Designing a nanobody against bacterial acyl carrier protein

The target is a bacterial acyl carrier protein: MSSKETIRSFFGPELENNRVENGDSLLMAGIIDSLKMMDLITFLEKEFDVSIGDDELMPENFDSIEAIDAFILEKKAA

The starting nanobody, numbered sequentially along its chain: QVQLQESGGGLVQAGGSLRLSCAASGSILSIAIVGWYRQAPGKQREFVAISWGDLGGLAGSVKGRFTISRDNAKNTVYLQMNSLEPEDTAVYYCNVLYKRREYWGQGTQVTVSA

The two are predicted to dock like this:
């Protein structure tokens, strides 16, 4: 699976049911909530073998599938 | 240790408005993820609203009626609830995720009468 497909799989069918595109805001769509963020971070660290710091928990890094994918790509390139 | 205090609940007639507040100890809300949740008797807790940085989101059931905002100087997040319906009756909880730790308030009761 592509990295974007992997990231989408965390959210399950809710993305398709709400017609959420990779560039759409996950917060405005009501897809992400505060409880899901901890699970998402753990999922990303495990699936992509990266470490996400507390100071990197910013909305610009996580508010869309594209943002998450770009953030992970930068983490892996460092 | 973050401590949260919700306020602003009460009894209101259908069609009315209430403004809930969630005040946090410390100056943490500029970088924290803040959520509002509610739980009606006999139901599971449900998501209502989220605020993170300059971004925010609302559950579909409250879009167009509720607004979330924050005042970082007062370290407080607000939930403005308009056009209230009896189905909005619940205990409303503030939740904060700060540095990967979750904090919950004790809740504030909102009761909407017909």
């Amino acid at each position: 699976m592509s990295s974007k497909e992997t990231i989408r799989s965390f959210f399950g069918p809710e993305l398709e049911n709400n017609r959420v595109e990779n560039g759409d805001s996950l917060l405005m769509a009501g897809i992400i909530d505060s409880l899901k963020m901890m699970d998402l971070i753990t999922f990303l660290e495990k699936e992509f073998d990266v470490s996400i710091g507390d100071d990197e928990l910013m909305p610009e890094n996580f508010d869309s599938i594209e943002a998450i994918d770009a953030f992970i790509l930068e983490k892996k390139a460092a | 240790q973050v401590q949260l205090q919700e306020s602003g609940g009460g009894l209101v007639q259908a069609g009315g408005s209430l403004r809930l507040s969630c005040a946090a100890s410390g100056s943490i809300l500029s970088i924290a993820i803040v959520g509002w949740y509610r739980q009606a008797p006999g139901k599971q807790r449900e998501f209502v609203a989220i605020s993170w940085g300059d971004l925010g989101g609302l559950a579909g059931s409250v879009k167009g009626r509720f607004t979330i905002s924050r005042d970082n100087a007062k370290n407080t997040v607000y939930l403005q609830m308009n056009s209230l319906e009896p189905e909005d009756t619940a205990v409303y909880y503030c939740n904060v995720l700060y540095k990967r730790r979750e904090y919950w308030g004790q809740g504030t009761q909102v009761t909407v009468s017909a």

Every structure and effect described here comes from a computer model's prediction of the interface, and none is measured.

1. What happens with phenylalanine in place of the binder's Glu102, a CDR3 residue that only grazes the target's Ser34 and Leu35? Result: The change is predicted to boost binding and is kept. Phe102 rests against the target's Ser34, Leu35 and Met38. This helical surface is largely nonpolar, so an aromatic ring probably suits it better than a carboxylate, which prefers water.

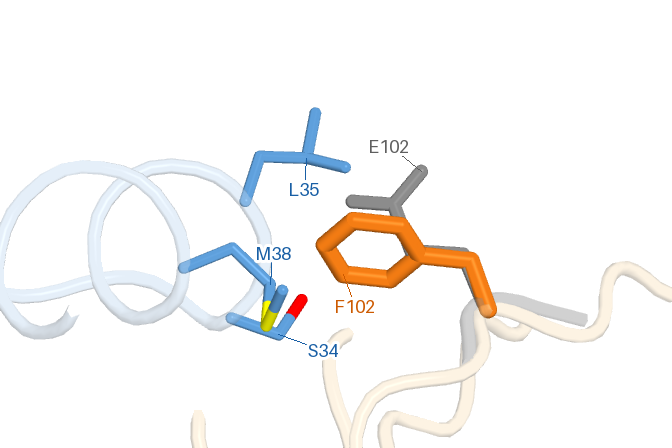
Phenylalanine (orange) in place of Glu102 (gray), with the target's Ser34, Leu35 and Met38 in blue. Only one of the repeated predictions is pictured each time, with dashes for its possible hydrogen bonds; the text goes by what most predictions agree on, which may be fewer bonds.

2. What about leucine in place of that Phe102, together with serine in place of Gly57, which lies in CDR2 at the edge of the target's Leu27 and Met28? Result: The modelled interaction gets weaker, and neither change is kept. Ser57 hydrogen-bonds to the backbone of target Leu27, but Leu102 falls short of Ser34, and the binder's Lys63 loses its hydrogen bond to the Met28 backbone. The losses may outweigh the gain, though either change could be responsible.

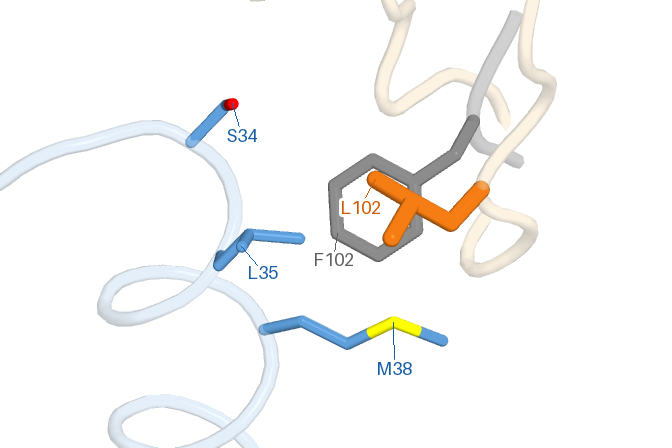
Leucine in place of Phe102, beside the target's Ser34, Leu35 and Met38.

3. The binder's Ile33, in CDR1, touches the target's Ser34 and Met37, while Leu97, in CDR3, touches Met37 and Met38. How does a design fare with valine in place of Ile33 and phenylalanine in place of Leu97? Result: The pair is computed to be favorable and joins the best design so far. Val33 keeps the same partners, and Phe97 also reaches target Ile41, although Phe102 eases off Ser34. Wider coverage of the nonpolar helix face is a plausible reason.

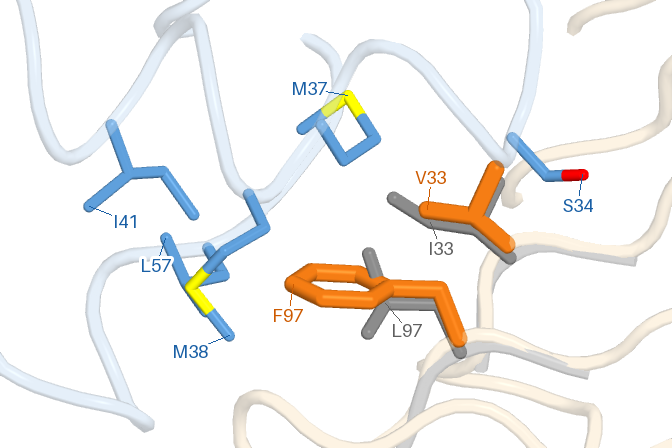
Phenylalanine in place of Leu97 and valine in place of Ile33, with the target's Ser34, Met37, Met38 and Ile41.

4. In CDR2, Leu55 lies against the target's Pro59 and Asp63, and Gly56 skims its Leu27 and Met28. What follows from proline in place of Leu55 and isoleucine in place of Gly56? Result: These changes are predicted to diminish binding and are dropped. Pro55 adds target Leu27 and Ile56 remains peripheral, so the contacts do not explain the decline. Both residues restrict the backbone, which may strain the loop.

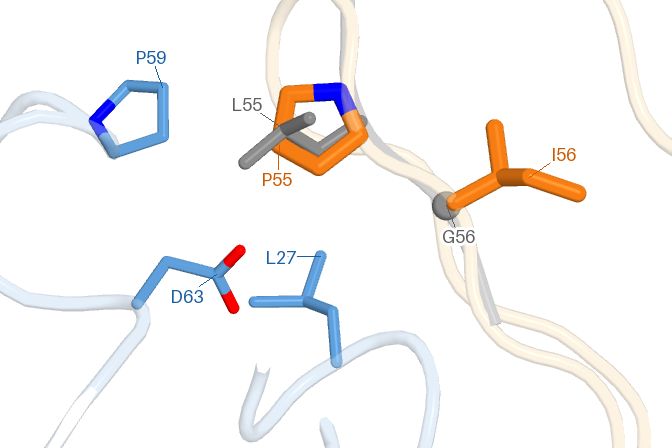
Proline in place of Leu55 and isoleucine in place of Gly56, near the target's Leu27, Pro59 and Asp63.

5. The target's Ser34 has faint contact with Gly35 in CDR1 and a hydrogen bond with Asn95 in CDR3. What if the binder has arginine in place of Gly35 and glycine in place of Asn95? Result: The modelled interaction gets much weaker, and the design is set aside. No reliable binding arrangement emerges. Arginine may be too large for the site, and glycine cannot supply the side-chain hydrogen bond.

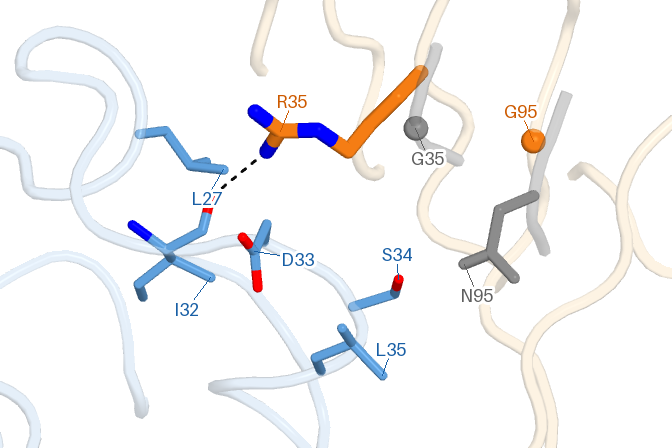
Arginine in place of Gly35 and glycine in place of Asn95, near the target's Asp33, Ser34 and Leu35.

6. How about isoleucine in place of Gly35, close to target Ser34, and asparagine in place of Gly56, close to target Leu27 and Met28? Result: This is computed to be strongly unfavorable, so both glycines stay. The complex is too uncertain for its contacts to be read. One possibility is that a branched side chain at position 35 crowds the target's helix.

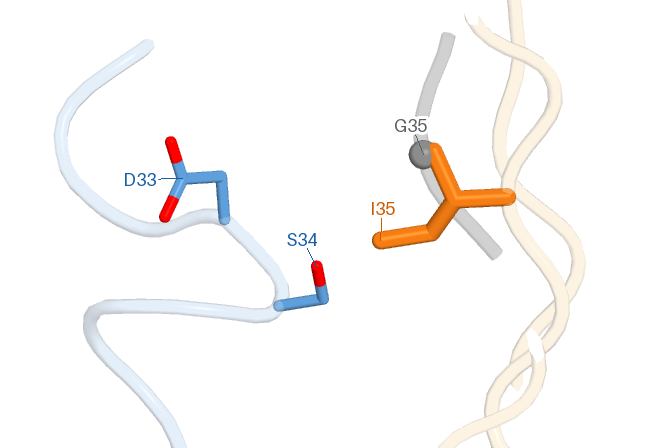
Isoleucine in place of Gly35, beside the target's Asp33 and Ser34.

7. The binder's Gly56 and Gly57 both brush the target's Leu27 and Met28. What comes of serine in place of Gly56 and glutamate in place of Gly57? Result: The pair is predicted to diminish binding greatly and is discarded. Ser56 hardly meets the target, while Glu57 settles against Leu27 and Met28, so lost contact is a poor explanation. A charge beside nonpolar residues on an acidic target may be costly, or the loop may need glycine's flexibility.

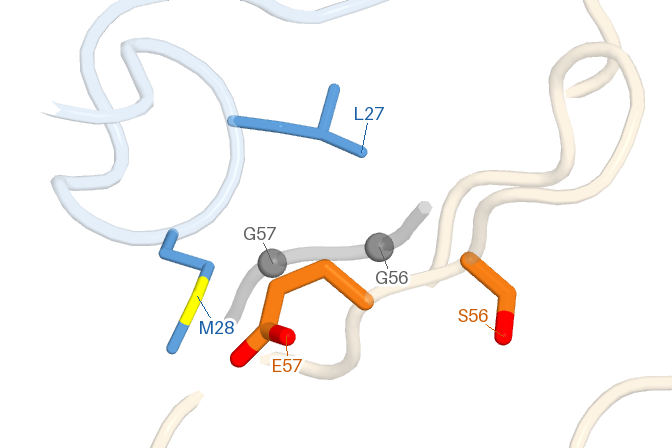
Glutamate in place of Gly57 and serine in place of Gly56, with the target's Leu27 and Met28.

8. The binder's Val33 sits against the target's Ser34 and Met37. What is the effect of isoleucine in place of Val33, plus threonine in place of Gly56 on the fringe of target Leu27 and Met28? Result: The modelled interaction gets weaker, and design 3 remains the best design so far. The contacts are essentially unchanged and give no explanation. A branched residue at 56 may again disturb the loop, but its effect is not isolated.

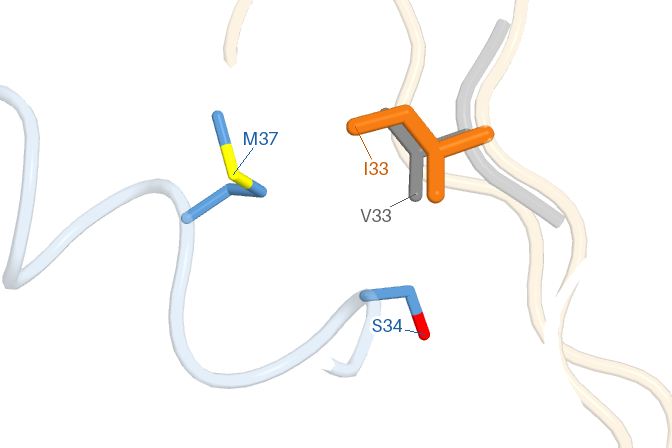
Isoleucine in place of Val33, with the target's Ser34 and Met37.

9. In CDR3, Asn95 hydrogen-bonds to target Ser34, and Lys99 lies against target Asp54. What do aspartate in place of Asn95 and isoleucine in place of Lys99 do? Result: They are computed to be highly unfavorable and are left behind. Both positions keep their partners, so the cause may be electrostatic. The design adds a negative charge and removes a positive one, all while facing an acidic protein.

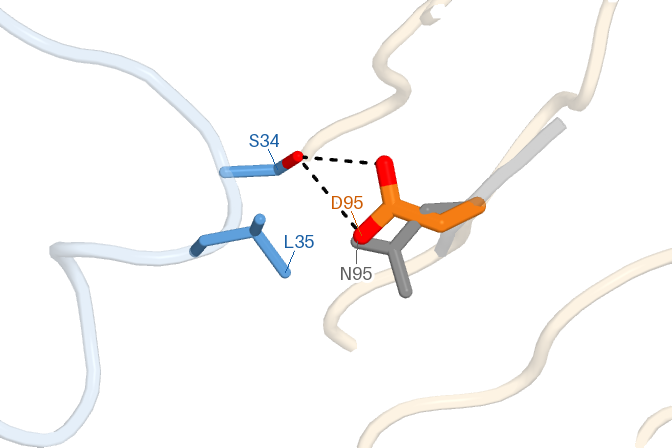
Aspartate in place of Asn95, near the target's Ser34 and Leu35.

10. What about arginine in place of Lys99, next to target Asp54, along with arginine in place of Phe102, which covers target Leu35 and Met38? Result: The modelled interaction becomes far weaker, and neither arginine is retained. The binder cannot be placed with confidence. Since position 99 keeps its charge, the likelier cause is trading a nonpolar ring for a charged group at 102.

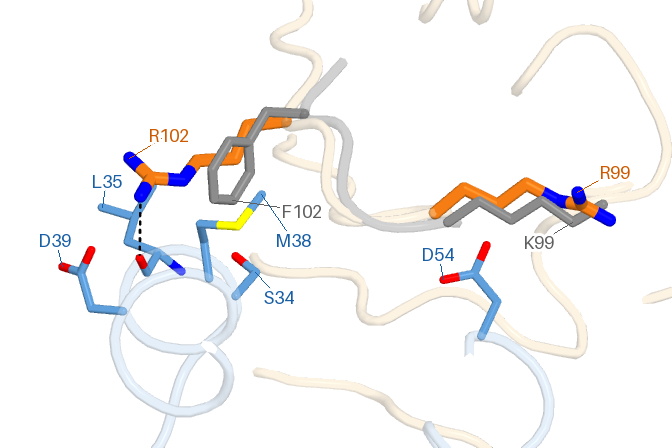
Arginine in place of both Phe102 and Lys99, with the target's Leu35, Met38, Asp39 and Asp54.

11. How does the binder respond to serine in place of Val33, the neighbor of target Ser34 and Met37, with nothing else altered? Result: This single change is predicted to diminish binding sharply, so valine stays. Ser33 loses target Met37 and scarcely reaches Ser34. The site appears to want a compact nonpolar group, and a hydroxyl may give up water there without finding a good partner.

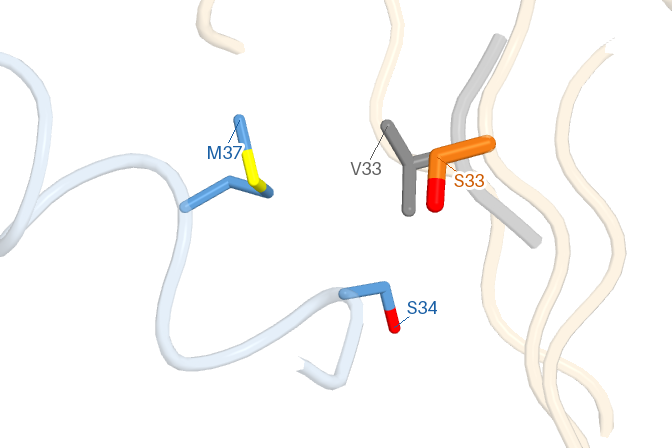
Serine in place of Val33, beside the target's Ser34 and Met37.

12. Gly57 of the binder only skirts target Leu27 and Met28, whereas Phe102 rests on target Leu35 and Met38. What happens with phenylalanine in place of Gly57 and leucine in place of Phe102? Result: The combination is computed to be very unfavorable and is not adopted. Phe57 meets the target's Leu27, Met28 and Gly30, but neither Leu102 nor the binder's Arg100 now holds Met38. Uncovering that methionine, or reshaping CDR2, may cost more than the new contacts return.

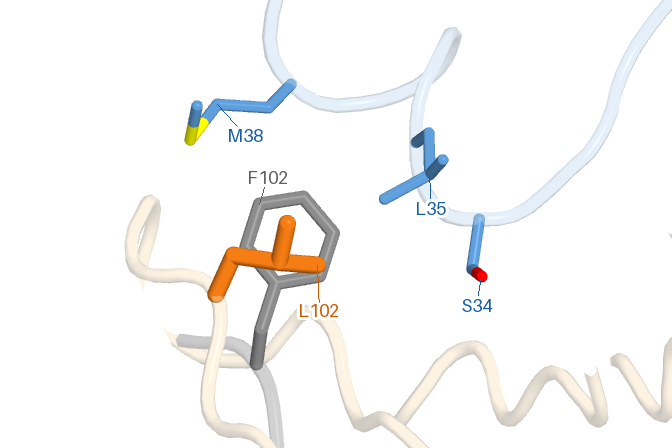
Leucine in place of Phe102, with the target's Ser34, Leu35 and Met38.

13. What should we expect in CDR1 from tyrosine in place of Val33, which touches target Ser34 and Met37, and glutamine in place of Gly35, which just reaches Ser34? Result: The changes are predicted to diminish binding severely, and design 3 still stands. There is no dependable model of the complex. Both side chains are much larger than those they replace and probably leave too little room for the target.

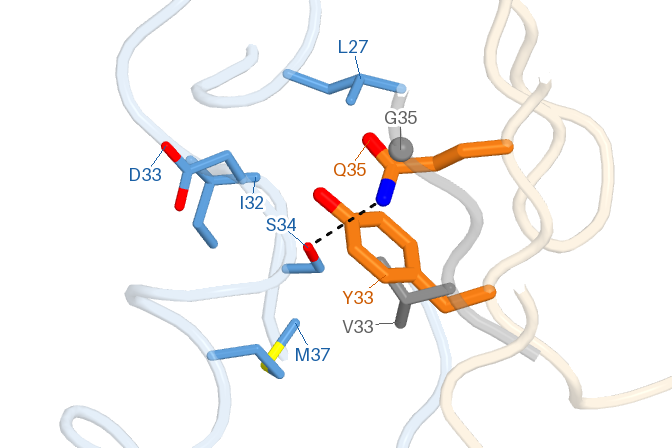
Tyrosine in place of Val33 and glutamine in place of Gly35, near the target's Asp33, Ser34 and Met37.

14. Arg100, in CDR3, forms salt bridges with the target's Glu45 and Asp54, touches Met38 and hydrogen-bonds to the Ile52 backbone. What comes of lysine in place of Arg100, with alanine in place of Gly35 near target Ser34? Result: The modelled interaction gets stronger, making this the best design so far. Lys100 loses the salt bridges but keeps target Met38 and Ile52 and adds Leu57. Ala35 still only grazes Ser34, and the binder's Val33 slips off Met37. Lysine may fit better, or alanine's methyl may fill a small gap; the contacts do not settle which.

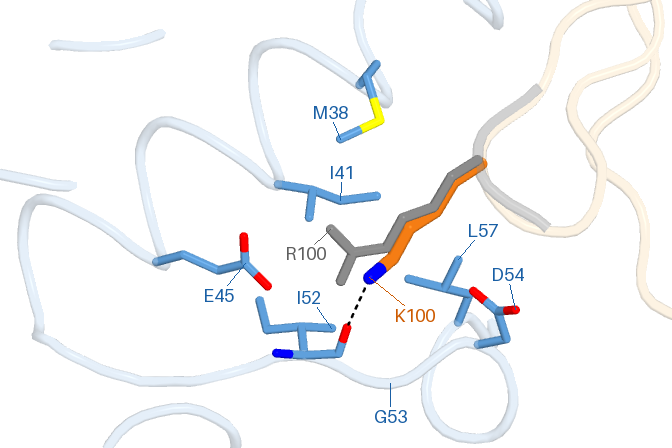
Lysine in place of Arg100, among the target's Met38, Glu45, Ile52, Asp54 and Leu57.

15. Ile50, in CDR2, nestles against the target's Leu27, Ile32 and Asp33. How does methionine in place of Ile50 fare alongside glycine in place of Lys100, the partner of target Met38, Ile52 and Leu57? Result: The pair is computed to be strongly unfavorable and is dropped. Met50 touches target Asp33 and Ser34 but leaves Leu27 and Ile32, while Gly100 gives up the hydrogen bond and nearly all contact. Either loss could account for the decline.

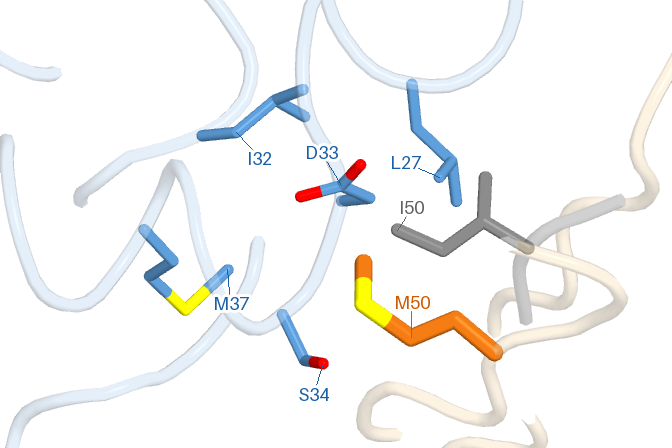
Methionine in place of Ile50, with the target's Leu27, Ile32, Asp33 and Ser34.

16. What if the binder carries arginine in place of that same Lys100, and glycine in place of Phe102, which lies over target Leu35 and Met38? Result: The modelled interaction weakens greatly, so design 14 stays. Arg100 bonds to target Glu45 and the Ile52 backbone, but Gly102 makes little contact, and the binder's framework Tyr37 loses its hydrogen bonds to Ser34 and its packing against Leu35. Arginine was tolerated earlier, which points to the missing ring as the likelier cause.

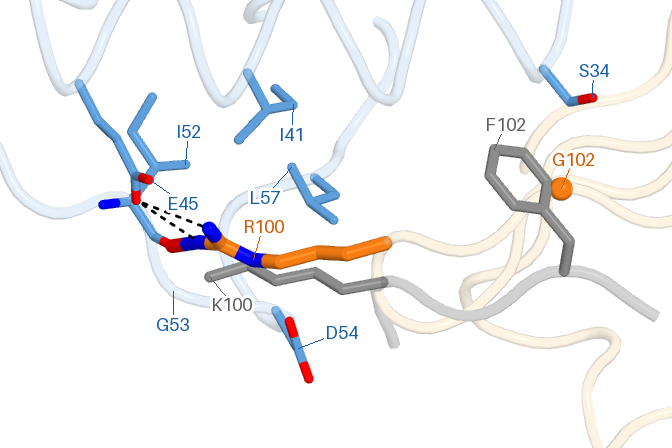
Arginine in place of Lys100 and glycine in place of Phe102, with the target's Ser34, Glu45 and Ile52.

17. Trp52, in CDR2, contacts the target's Leu27, Met37, Leu57, Met58, Pro59 and Phe62. What follows from leucine in place of Trp52, with tyrosine in place of Lys100 beside target Met38, Ile52 and Leu57? Result: Together they are predicted to diminish binding by a wide margin, and neither is kept. The model finds no convincing placement for the binder. Leucine probably cannot span tryptophan's broad nonpolar patch, and tyrosine may not fit lysine's site.

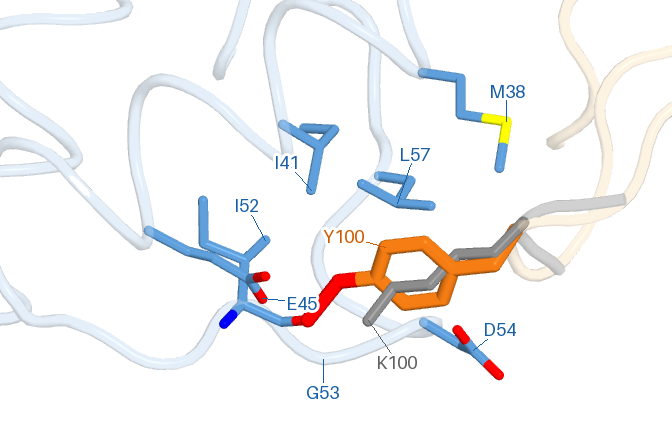
Tyrosine in place of Lys100, near the target's Met38, Ile52, Asp54 and Leu57.

18. Also in CDR2, Gly53 lightly touches target Pro59, and Leu55 leans on Pro59 and Asp63. What about serine in place of Gly53 and phenylalanine in place of Leu55? Result: The pair is predicted to boost binding and is carried forward. Ser53 sits against target Pro59, Phe55 adds Leu27 and Glu60 to leucine's contacts, and the binder's Gly56 forms a main-chain hydrogen bond with the Met28 backbone. The loop seems to fit more closely, though neither change can take sole credit.

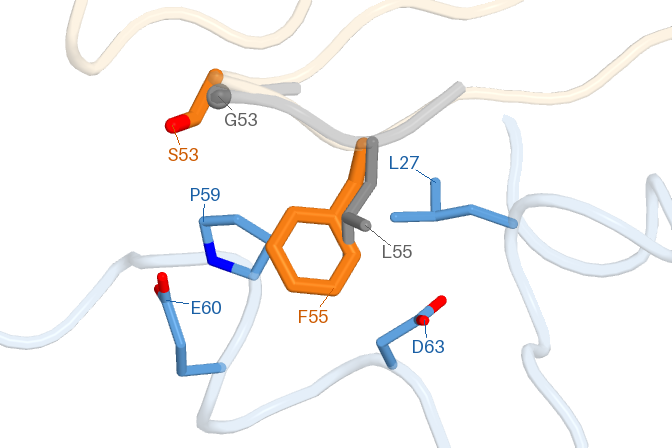
Phenylalanine in place of Leu55 and serine in place of Gly53, with the target's Leu27, Pro59, Glu60 and Asp63.

19. Ile31, in CDR1, has marginal contact with target Leu57, and the binder's Phe102 still covers Leu35 and Met38. What happens with tryptophan in place of Ile31 and tyrosine in place of Phe102? Result: This is computed to be highly unfavorable and is not kept. Trp31 finds no lasting partner, Tyr102 hydrogen-bonds to the target backbone at Ser34, Leu35 and Met38, and the binder's Gly56 loses its bond to Met28. These contacts hardly explain so large a drop, but burying a hydroxyl or accommodating tryptophan may be costly.

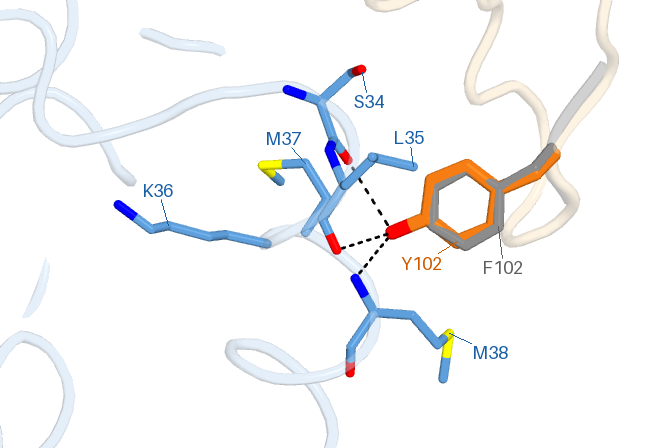
Tyrosine in place of Phe102, beside the target's Ser34, Leu35 and Met38.

Design 18 is the best overall, carrying Val33, Ala35, Ser53, Phe55, Phe97, Lys100 and Phe102. Its interface is modelled with confidence, and its predicted interaction is far stronger than that of the starting nanobody.

Its sequence is: QVQLQESGGGLVQAGGSLRLSCAASGSILSIAVVAWYRQAPGKQREFVAISWSDFGGLAGSVKGRFTISRDNAKNTVYLQMNSLEPEDTAVYYCNVFYKKRFYWGQGTQVTVSA

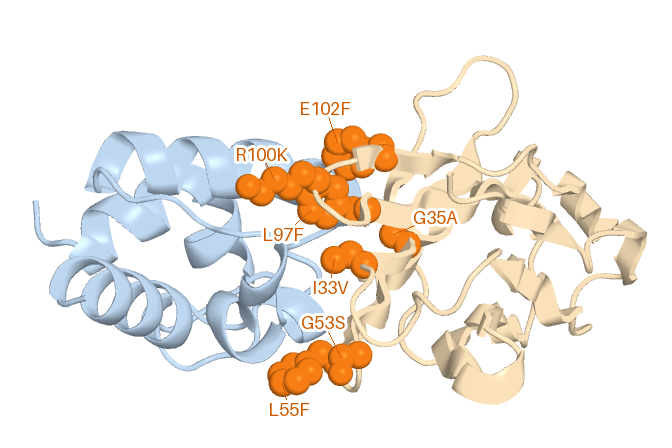
The whole final complex, with the target pale blue, the binder pale orange and the side chains that differ from the start as orange spheres.

What does this target want from a binder? The predictions favor aromatic cover for its nonpolar surfaces. The binder's Phe97 and Phe102 lie along the target helix bearing Leu35, Met37, Met38 and Ile41, with Phe102 the only gain shown in isolation. In CDR2, Ile50, Trp52, a small Ser53 and Phe55 cover the region around target Leu27 and Pro59. Polar contacts complete the fit: the binder's Tyr37 and Asn95 hydrogen-bond to target Ser34, and Lys100 bonds to the target's Ile52 backbone without needing a salt bridge.

Near target Ser34, the predictions favor compact binder residues, valine at 33 and alanine or glycine at 35. They disfavor serine at 33 and, on the evidence of paired changes, bulk at 35, replacing the glycines at 56 and 57, adding negative charge, and exchanging Phe102 even for leucine or tyrosine. Extra contacts or hydrogen bonds alone do not ensure a stronger predicted interaction.